Editing a minibinder against an acyl carrier protein

The target is an acyl carrier protein from Mucilaginibacter: MNRSYAGRVSKMDDINVKIYQFIKDRLGIDESAITNSASFYDDLNVDSLDFCELIVDIEKEFDMTIPDDMYEKFTTVGSLINYVFKQTNLKTSKEPEMSTDLEERIAS

The starting binder is: SPFTEEEIRFYHNMYQGKGPEGFKFLREILAIDDPELKEELKPLYKQAKAAYKAGDYQEFARLMEEAIDLIDANQ

Predicted starting complex, target first:
């Protein structure tokens, strides 16, 4: 469980690091205060302008469009990271969409 | 003259990005690529949040009006 496990954890850690950096750079908050359970509004004292700018940063970095009705669901740092992780996995698909493999012929 | 309850509700929706006009306003703010404007808006939004949490809705509305006027003046 060494390199494969570490590789998947490292991908999530890369997204964490990038989003933490955006929060740090945008808000001037020390990275040590930023945790996945931290509330943007209550714990990090993020106002709606700061939050909107953070969303724009993420959209540009990860080449994605975050629907406007989804931003209100990102109450914690972890909820935002999980969304970005899910979207980047869908976008960068690790499995070929067109496949000659037996599994791919019946999936998709 | 003091802000009406309807005006305060309008500004709060604009602040939160609620409803069609609040949502549109939020997207316009997200599209701002003007660092000087953003530096002027930051304290207004921070103070607006604090005023609303303290129940000072007149000050909240005043701050939101100032923010909107600033954005409109830079169109």
């Amino acid at each position: 469980m060494n390199r494969s496990y570490a590789g998947r954890v490292s991908k999530m850690d890369d997204i964490n690091v990038k989003i933490y950096q955006f929060i740090k750079d945008r808000l001037g908050i020390d990275e040590s205060a930023i945790t996945n359970s931290a509330s943007f509004y209550d714990d990090l004292n993020v106002d709606s302008l700061d939050f909107c700018e953070l969303i724009v940063d993420i959209e540009k970095e990860f080449d994605m469009t975050i629907p406007d009705d989804m931003y209100e669901k990102f109450t914690t740092v972890g909820s935002l990271i999980n969304y970005v992780f899910k979207q980047t996995n869908l976008k960068t698909s690790k499995e070929p969409e067109m496949s000659t493999d037996l599994e791919e012929r019946i999936a998709s | 003259s003091p802000f009406t309850e309807e005006e305060i509700r309008f500004y709060h929706n604009m602040y939160q990005g609620k409803g069609p006009e609040g949502f549109k306003f939020l997207r316009e703010i997200l599209a701002i690529d003007d660092p000087e404007l953003k530096e002027e808006l930051k304290p207004l939004y921070k103070q607006a949040k604090a005023a609303y949490k303290a129940g000072d809705y007149q000050e909240f509305a005043r701050l939101m009006e100032e923010a909107i006027d600033l954005i409109d003046a830079n169109q």

Every structure and every change in binding described here is a prediction, not a measurement.

What is your best estimate of how K42R+K46D+K49L affects binding? It weakens it, by this estimate, and the binder can no longer be placed reliably. All three lysines lie in the binder's third helix. K42 and K46 only grazed the target, while K49 hydrogen-bonded to the backbone of target Y41 and rested against Y41, V46 and D47. Removing positive charge and adding an acid near target D47 may be unfavorable, but no single edit can be blamed.

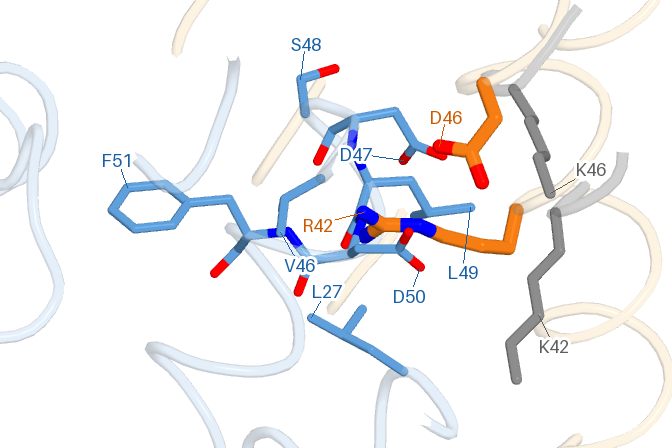
K42R and K46D laid onto the earlier pose near target D47, L49 and D50, with old side chains gray, new ones orange and target residues blue. These views use one predicted model apiece and draw its polar contacts as dashes; a bond that most other predictions lack is treated as absent in the text.

Does Y45N hurt binding? Yes, it is predicted to, and no dependable pose emerges. In the third helix, the binder's Y45 lay against target D47 and L49. A small, polar asparagine probably cannot cover that surface as the ring did.

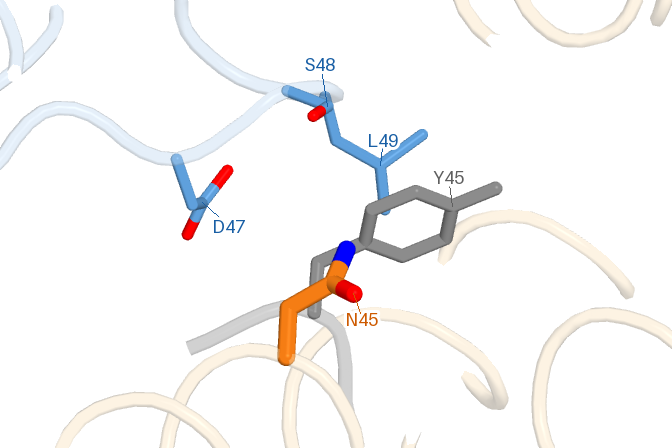
Y45N beside target D47, S48 and L49.

Briefly: K49E and binding? Little predicted effect, so the start remains the running best. The lysine's contacts give way to a glutamate close to the like charge of target D47. The pose shifts and binder Y15 loses a backbone hydrogen bond to target S48. However, binder R27 gains a hydrogen bond to target Y71 and binder K42 settles against target L49, which may compensate.

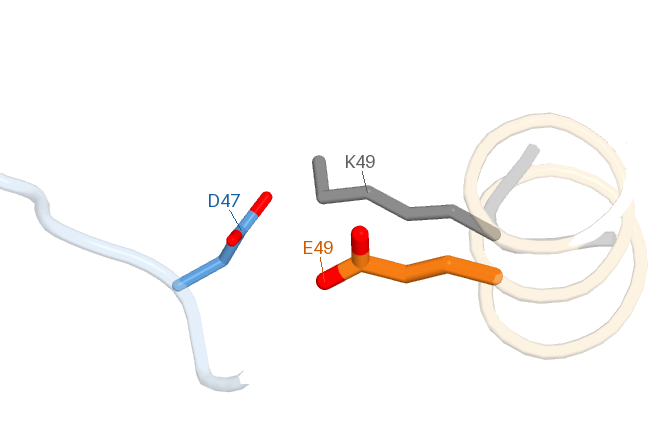
K49E near target D47, with the old binder laid onto the new pose.

Would you expect L26W+K42W+K46I to strengthen, weaken or preserve binding? Weaken it, by this estimate, with no trustworthy placement of the binder. L26, in the binder's second helix, sat against target C52 and Y71, whereas the two lysines were marginal. Tryptophan may be too bulky for the leucine's space, though the edits are not tested apart.

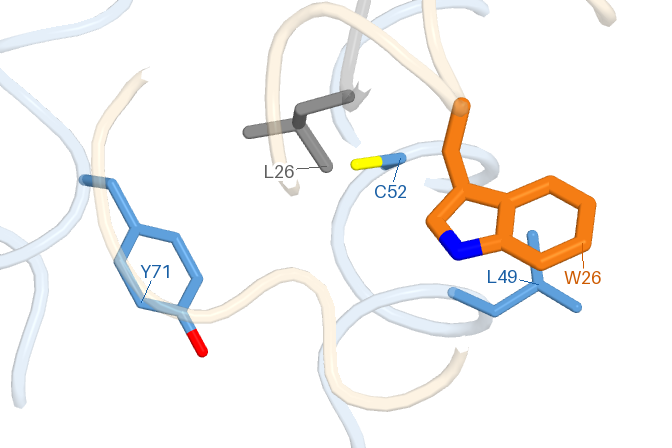
L26W among target L49, C52 and Y71.

Does Q16A+F23V+K49N hurt binding? No, it is predicted to help greatly, and all three edits enter the running best. In the first helix, Q16 had a backbone hydrogen bond to target Y71, while A16 just brushes target S48. In the second, valine keeps the phenylalanine's contact with target D68. N49 trades the lysine's bond to target Y41 for one to N45 and still rests on D47.

As the pose shifts, binder Y45 reaches target S48, and binder K53 hydrogen-bonds to target N45 and the Y41 backbone. Smaller side chains may let the binder seat better, but the credit belongs to the set.

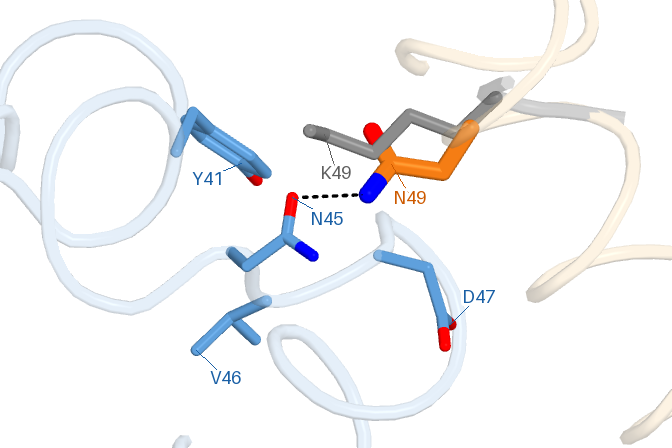
K49N beside target Y41, N45, V46 and D47.

Y45H and binding, in short? The prediction is that it impairs it. Histidine keeps the contacts with target D47 and L49 and hydrogen-bonds to S48. Yet the binder moves: V23 and L26 find new contacts, while Y15 loses its packing on target D47 and S48 and its bond to the S48 backbone. The smaller ring seems to gain a local bond at a cost elsewhere.

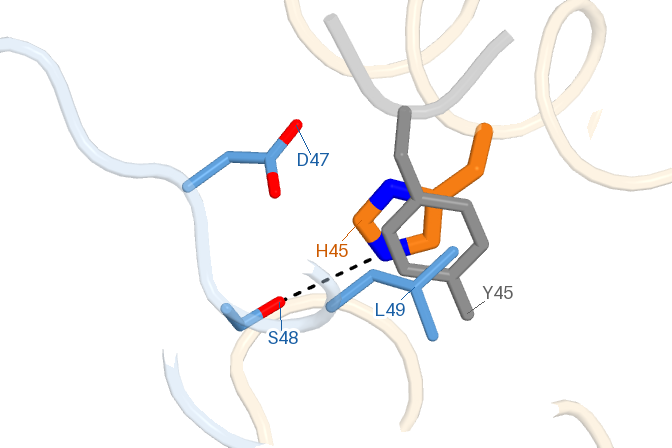
Y45H with target D47, S48 and L49.

What is your estimate for K24A? It weakens binding, by this estimate. Neither lysine nor alanine at this second-helix position touches the target consistently, so direct contacts do not explain the result. Farther away, binder K46 loses its salt bridges to target D47 and D50, which suggests an indirect effect.

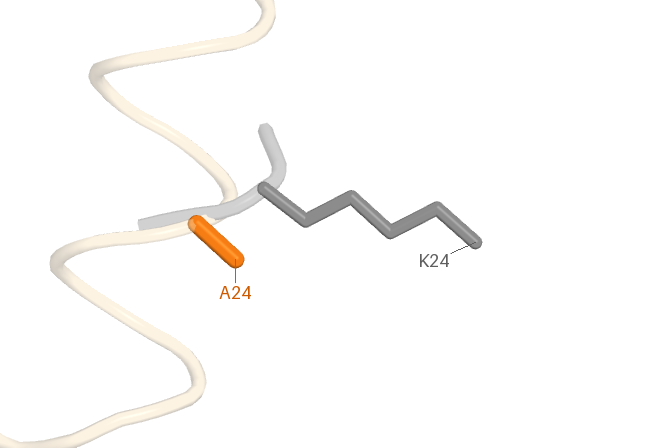
K24A, with no target residue close enough to draw.

Does L41E hurt binding? Yes, badly, according to the prediction, which finds no reliable pose. The binder's L41, in the third helix, made only glancing contact with target L49. It may instead support the binder's own helix packing, where a charged group would fit poorly.

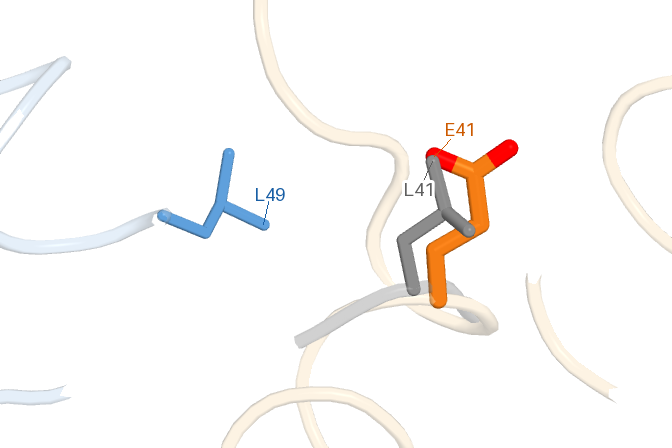
L41E laid onto the earlier pose near target L49.

Briefly: R27Y and binding? It impairs modelled binding. This second-helix arginine formed a salt bridge with target D68. Tyrosine lies against D68 and Y71 but cannot pair charges, a likely reason for the decline. The pose also shifts, bringing binder H12 onto target Y41 and M14 to S48, while binder Y15 loses contacts with S48 and L26 leaves target Y71.

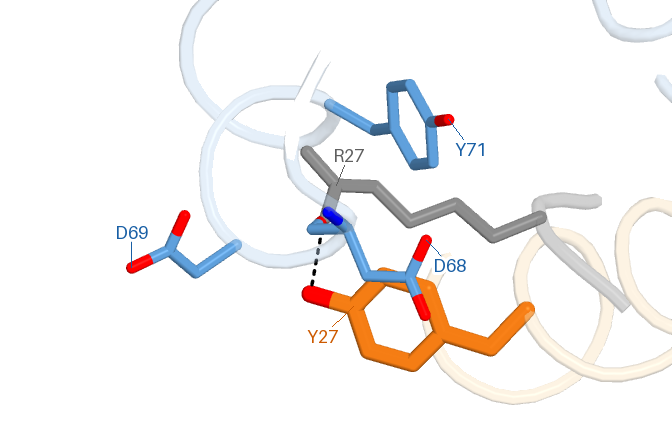
R27Y near target D68, D69 and Y71, with the old binder laid onto the new pose.

Is Y45W likely to strengthen, weaken or preserve binding? Weaken it, by this estimate. Like histidine, tryptophan rests on target D47 and L49 and hydrogen-bonds to S48. Binder R27 gains a salt bridge to target E59, among other new contacts, but stops packing on D68, and binder L26 leaves target Y71. With asparagine, histidine and tryptophan all faring worse, tyrosine's particular size and shape appear to suit this spot.

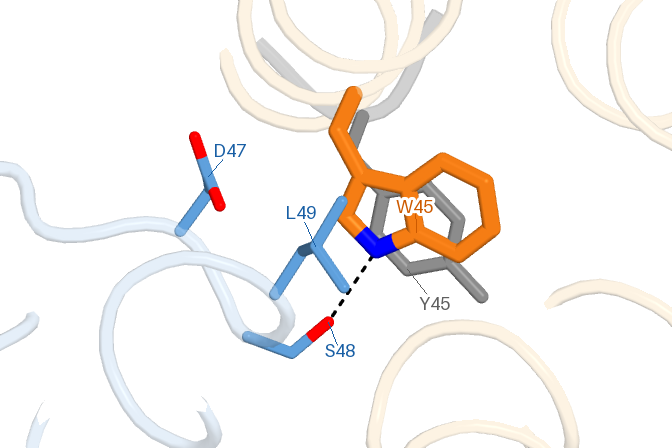
Y45W against target D47, S48 and L49.

Does Y15F hurt binding? Yes, the predicted loss is large. This first-helix tyrosine packed against target D47 and S48 and hydrogen-bonded with S48. Phenylalanine, lacking the hydroxyl, still bonds to S48 through its backbone and now lies against Y41 and D47. The pose shifts and some contacts appear, but the third helix suffers: binder Y45 leaves target S48, and binder K46 and N49 lose their hold on D47. The hydroxyl probably helps set this pose.

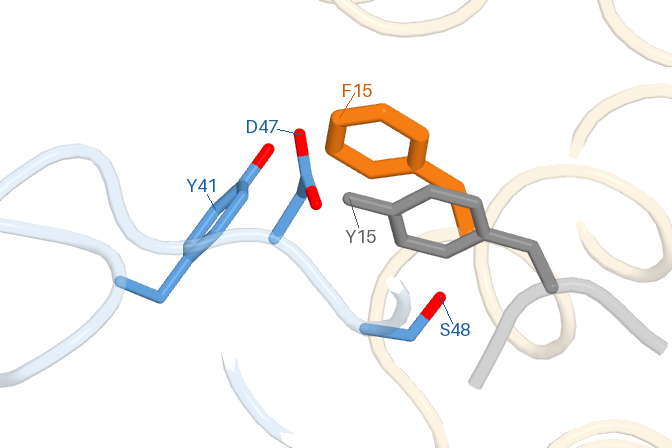
Y15F beside target Y41, D47 and S48.

N49R and binding? Severely impaired, in the prediction, with no convincing placement. The binder's asparagine hydrogen-bonded to target N45 and rested on D47. Arginine might seem a good partner for that acid, but its bulky end may not fit the pose adopted since the lysine was replaced.

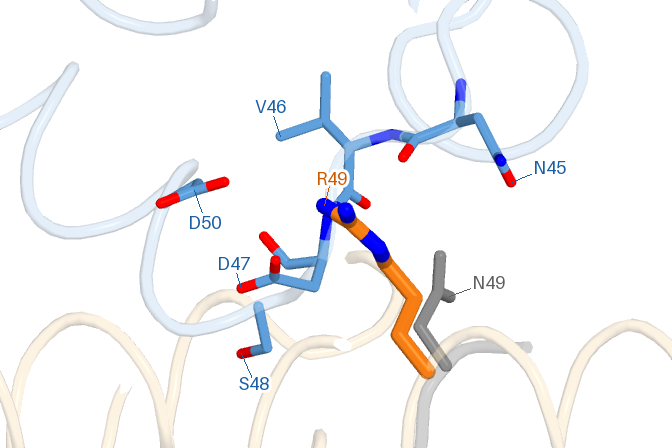
N49R laid onto the earlier pose near target N45, V46 and D47.

What is your best estimate for I32F? It strengthens binding greatly, by this estimate, and is carried into the running best. Neither side chain at this second-helix position makes a lasting target contact, so the effect looks indirect, perhaps through the binder's internal packing. In the shifted pose, binder A16 makes a backbone hydrogen bond to target S48, V23 reaches target Y71, and L26 reaches S48. Binder Y15 gives up its packing on target D47 and its bonds to S48, so those contacts are apparently not needed in every pose.

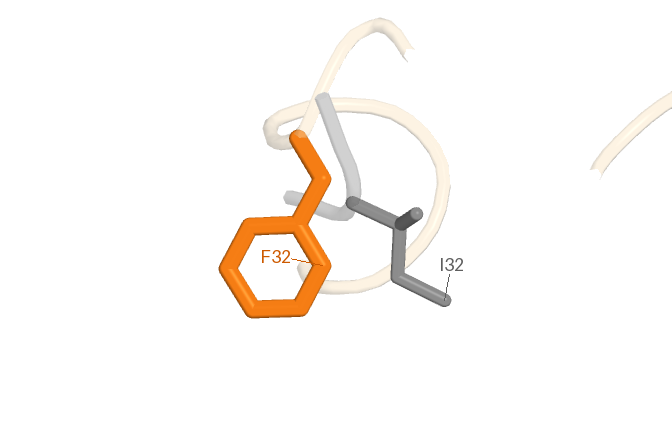
I32F, with no target residue near enough to show.

Does V23F+L30Y+K38Y hurt binding? Yes, it is predicted to hurt a great deal, leaving the pose unresolved. In the second helix, binder V23 lay against target D68 and Y71, and L30 against C52 and E53. Binder K38, in the third, formed a salt bridge with E53. Three aromatic rings may crowd the interface, and tyrosine cannot make that bridge, but their separate costs are unknown.

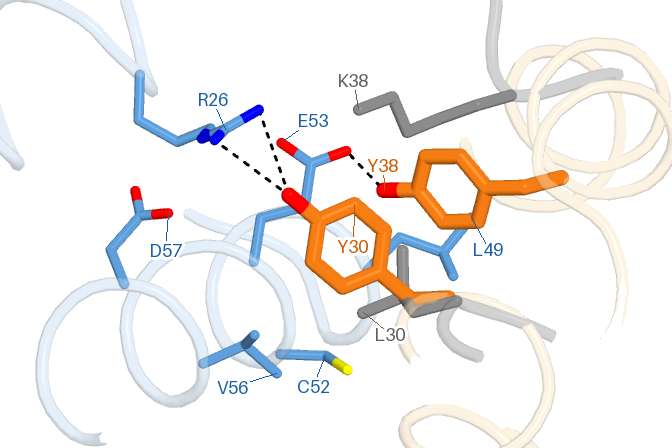
L30Y and K38Y near target C52, E53 and V56.

Briefly: L41V and binding? It sharply impairs predicted binding. Valine skims target L49 just as leucine did, but the binder shifts, losing the contacts of A16 and L26 with target S48 and of V23 with target Y71. These are all contacts gained with I32F. Since both a charged and a smaller hydrophobic replacement do poorly, leucine may be propping the helices in position.

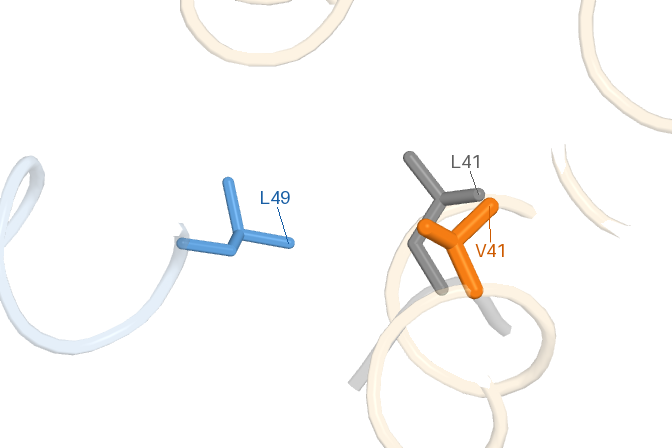
L41V near target L49.

Would G19R+P20H+L26V strengthen, weaken or preserve binding? Weaken it greatly, by this estimate, and no credible pose is found. The binder's loop residue G19 lay at the fringe of target E72, and P20, which opens the second helix, at the fringe of D68 and D69. Binder L26 sat against target S48, L49 and C52. Replacing glycine and proline could disturb the turn, and valine may be too short, but this step cannot separate those explanations.

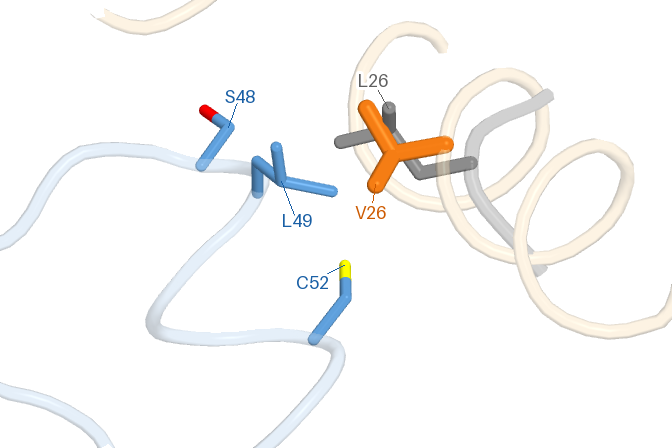
L26V beside target S48, L49 and C52.

The best design overall carries Q16A+F23V+I32F+K49N. It is predicted to bind far better than the start, with a confidently modelled interface.

Its sequence is: SPFTEEEIRFYHNMYAGKGPEGVKFLREILAFDDPELKEELKPLYKQANAAYKAGDYQEFARLMEEAIDLIDANQ

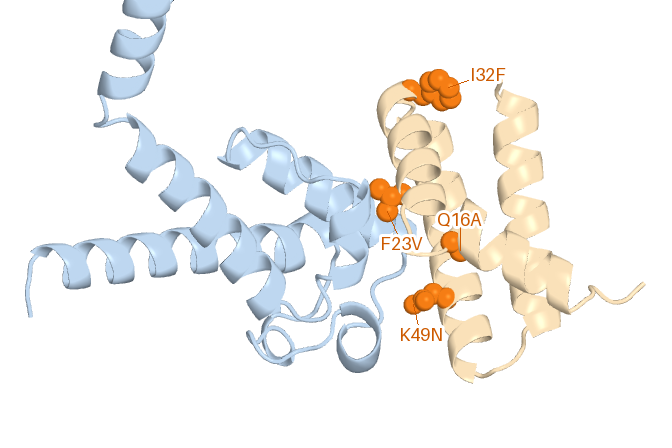
The final complex, with the target pale blue, the binder pale orange and the side chains that differ from the start as orange spheres.

What does this target want from a binder? The predictions favor moderately sized hydrophobic side chains across its middle: binder L26 on target S48, L49 and C52, L30 on C52 and E53, V23 on D68 and Y71, and Y45 on L49. Around these, they favor positive partners for the target's acids, with binder R27 meeting E59 and D68, K38 meeting E53, and K46 meeting D50. Binder K18 also lies against target F51 and E72. Hydrogen bonds complete the interface, from the binder's A16 backbone to target S48, from N49 to target N45, and from K53 to target Y41, D42 and N45.

The predictions also favor F32, L41 and K24 in the binder, despite little or no direct contact, and Y15 over phenylalanine, at least in the earlier pose. They argue against replacing Y45, trading R27 for tyrosine, or putting arginine at binder position 49. Extra aromatic bulk at the second helix's contact positions also looks risky, though it is only tested alongside other edits at 23, 26 and 30.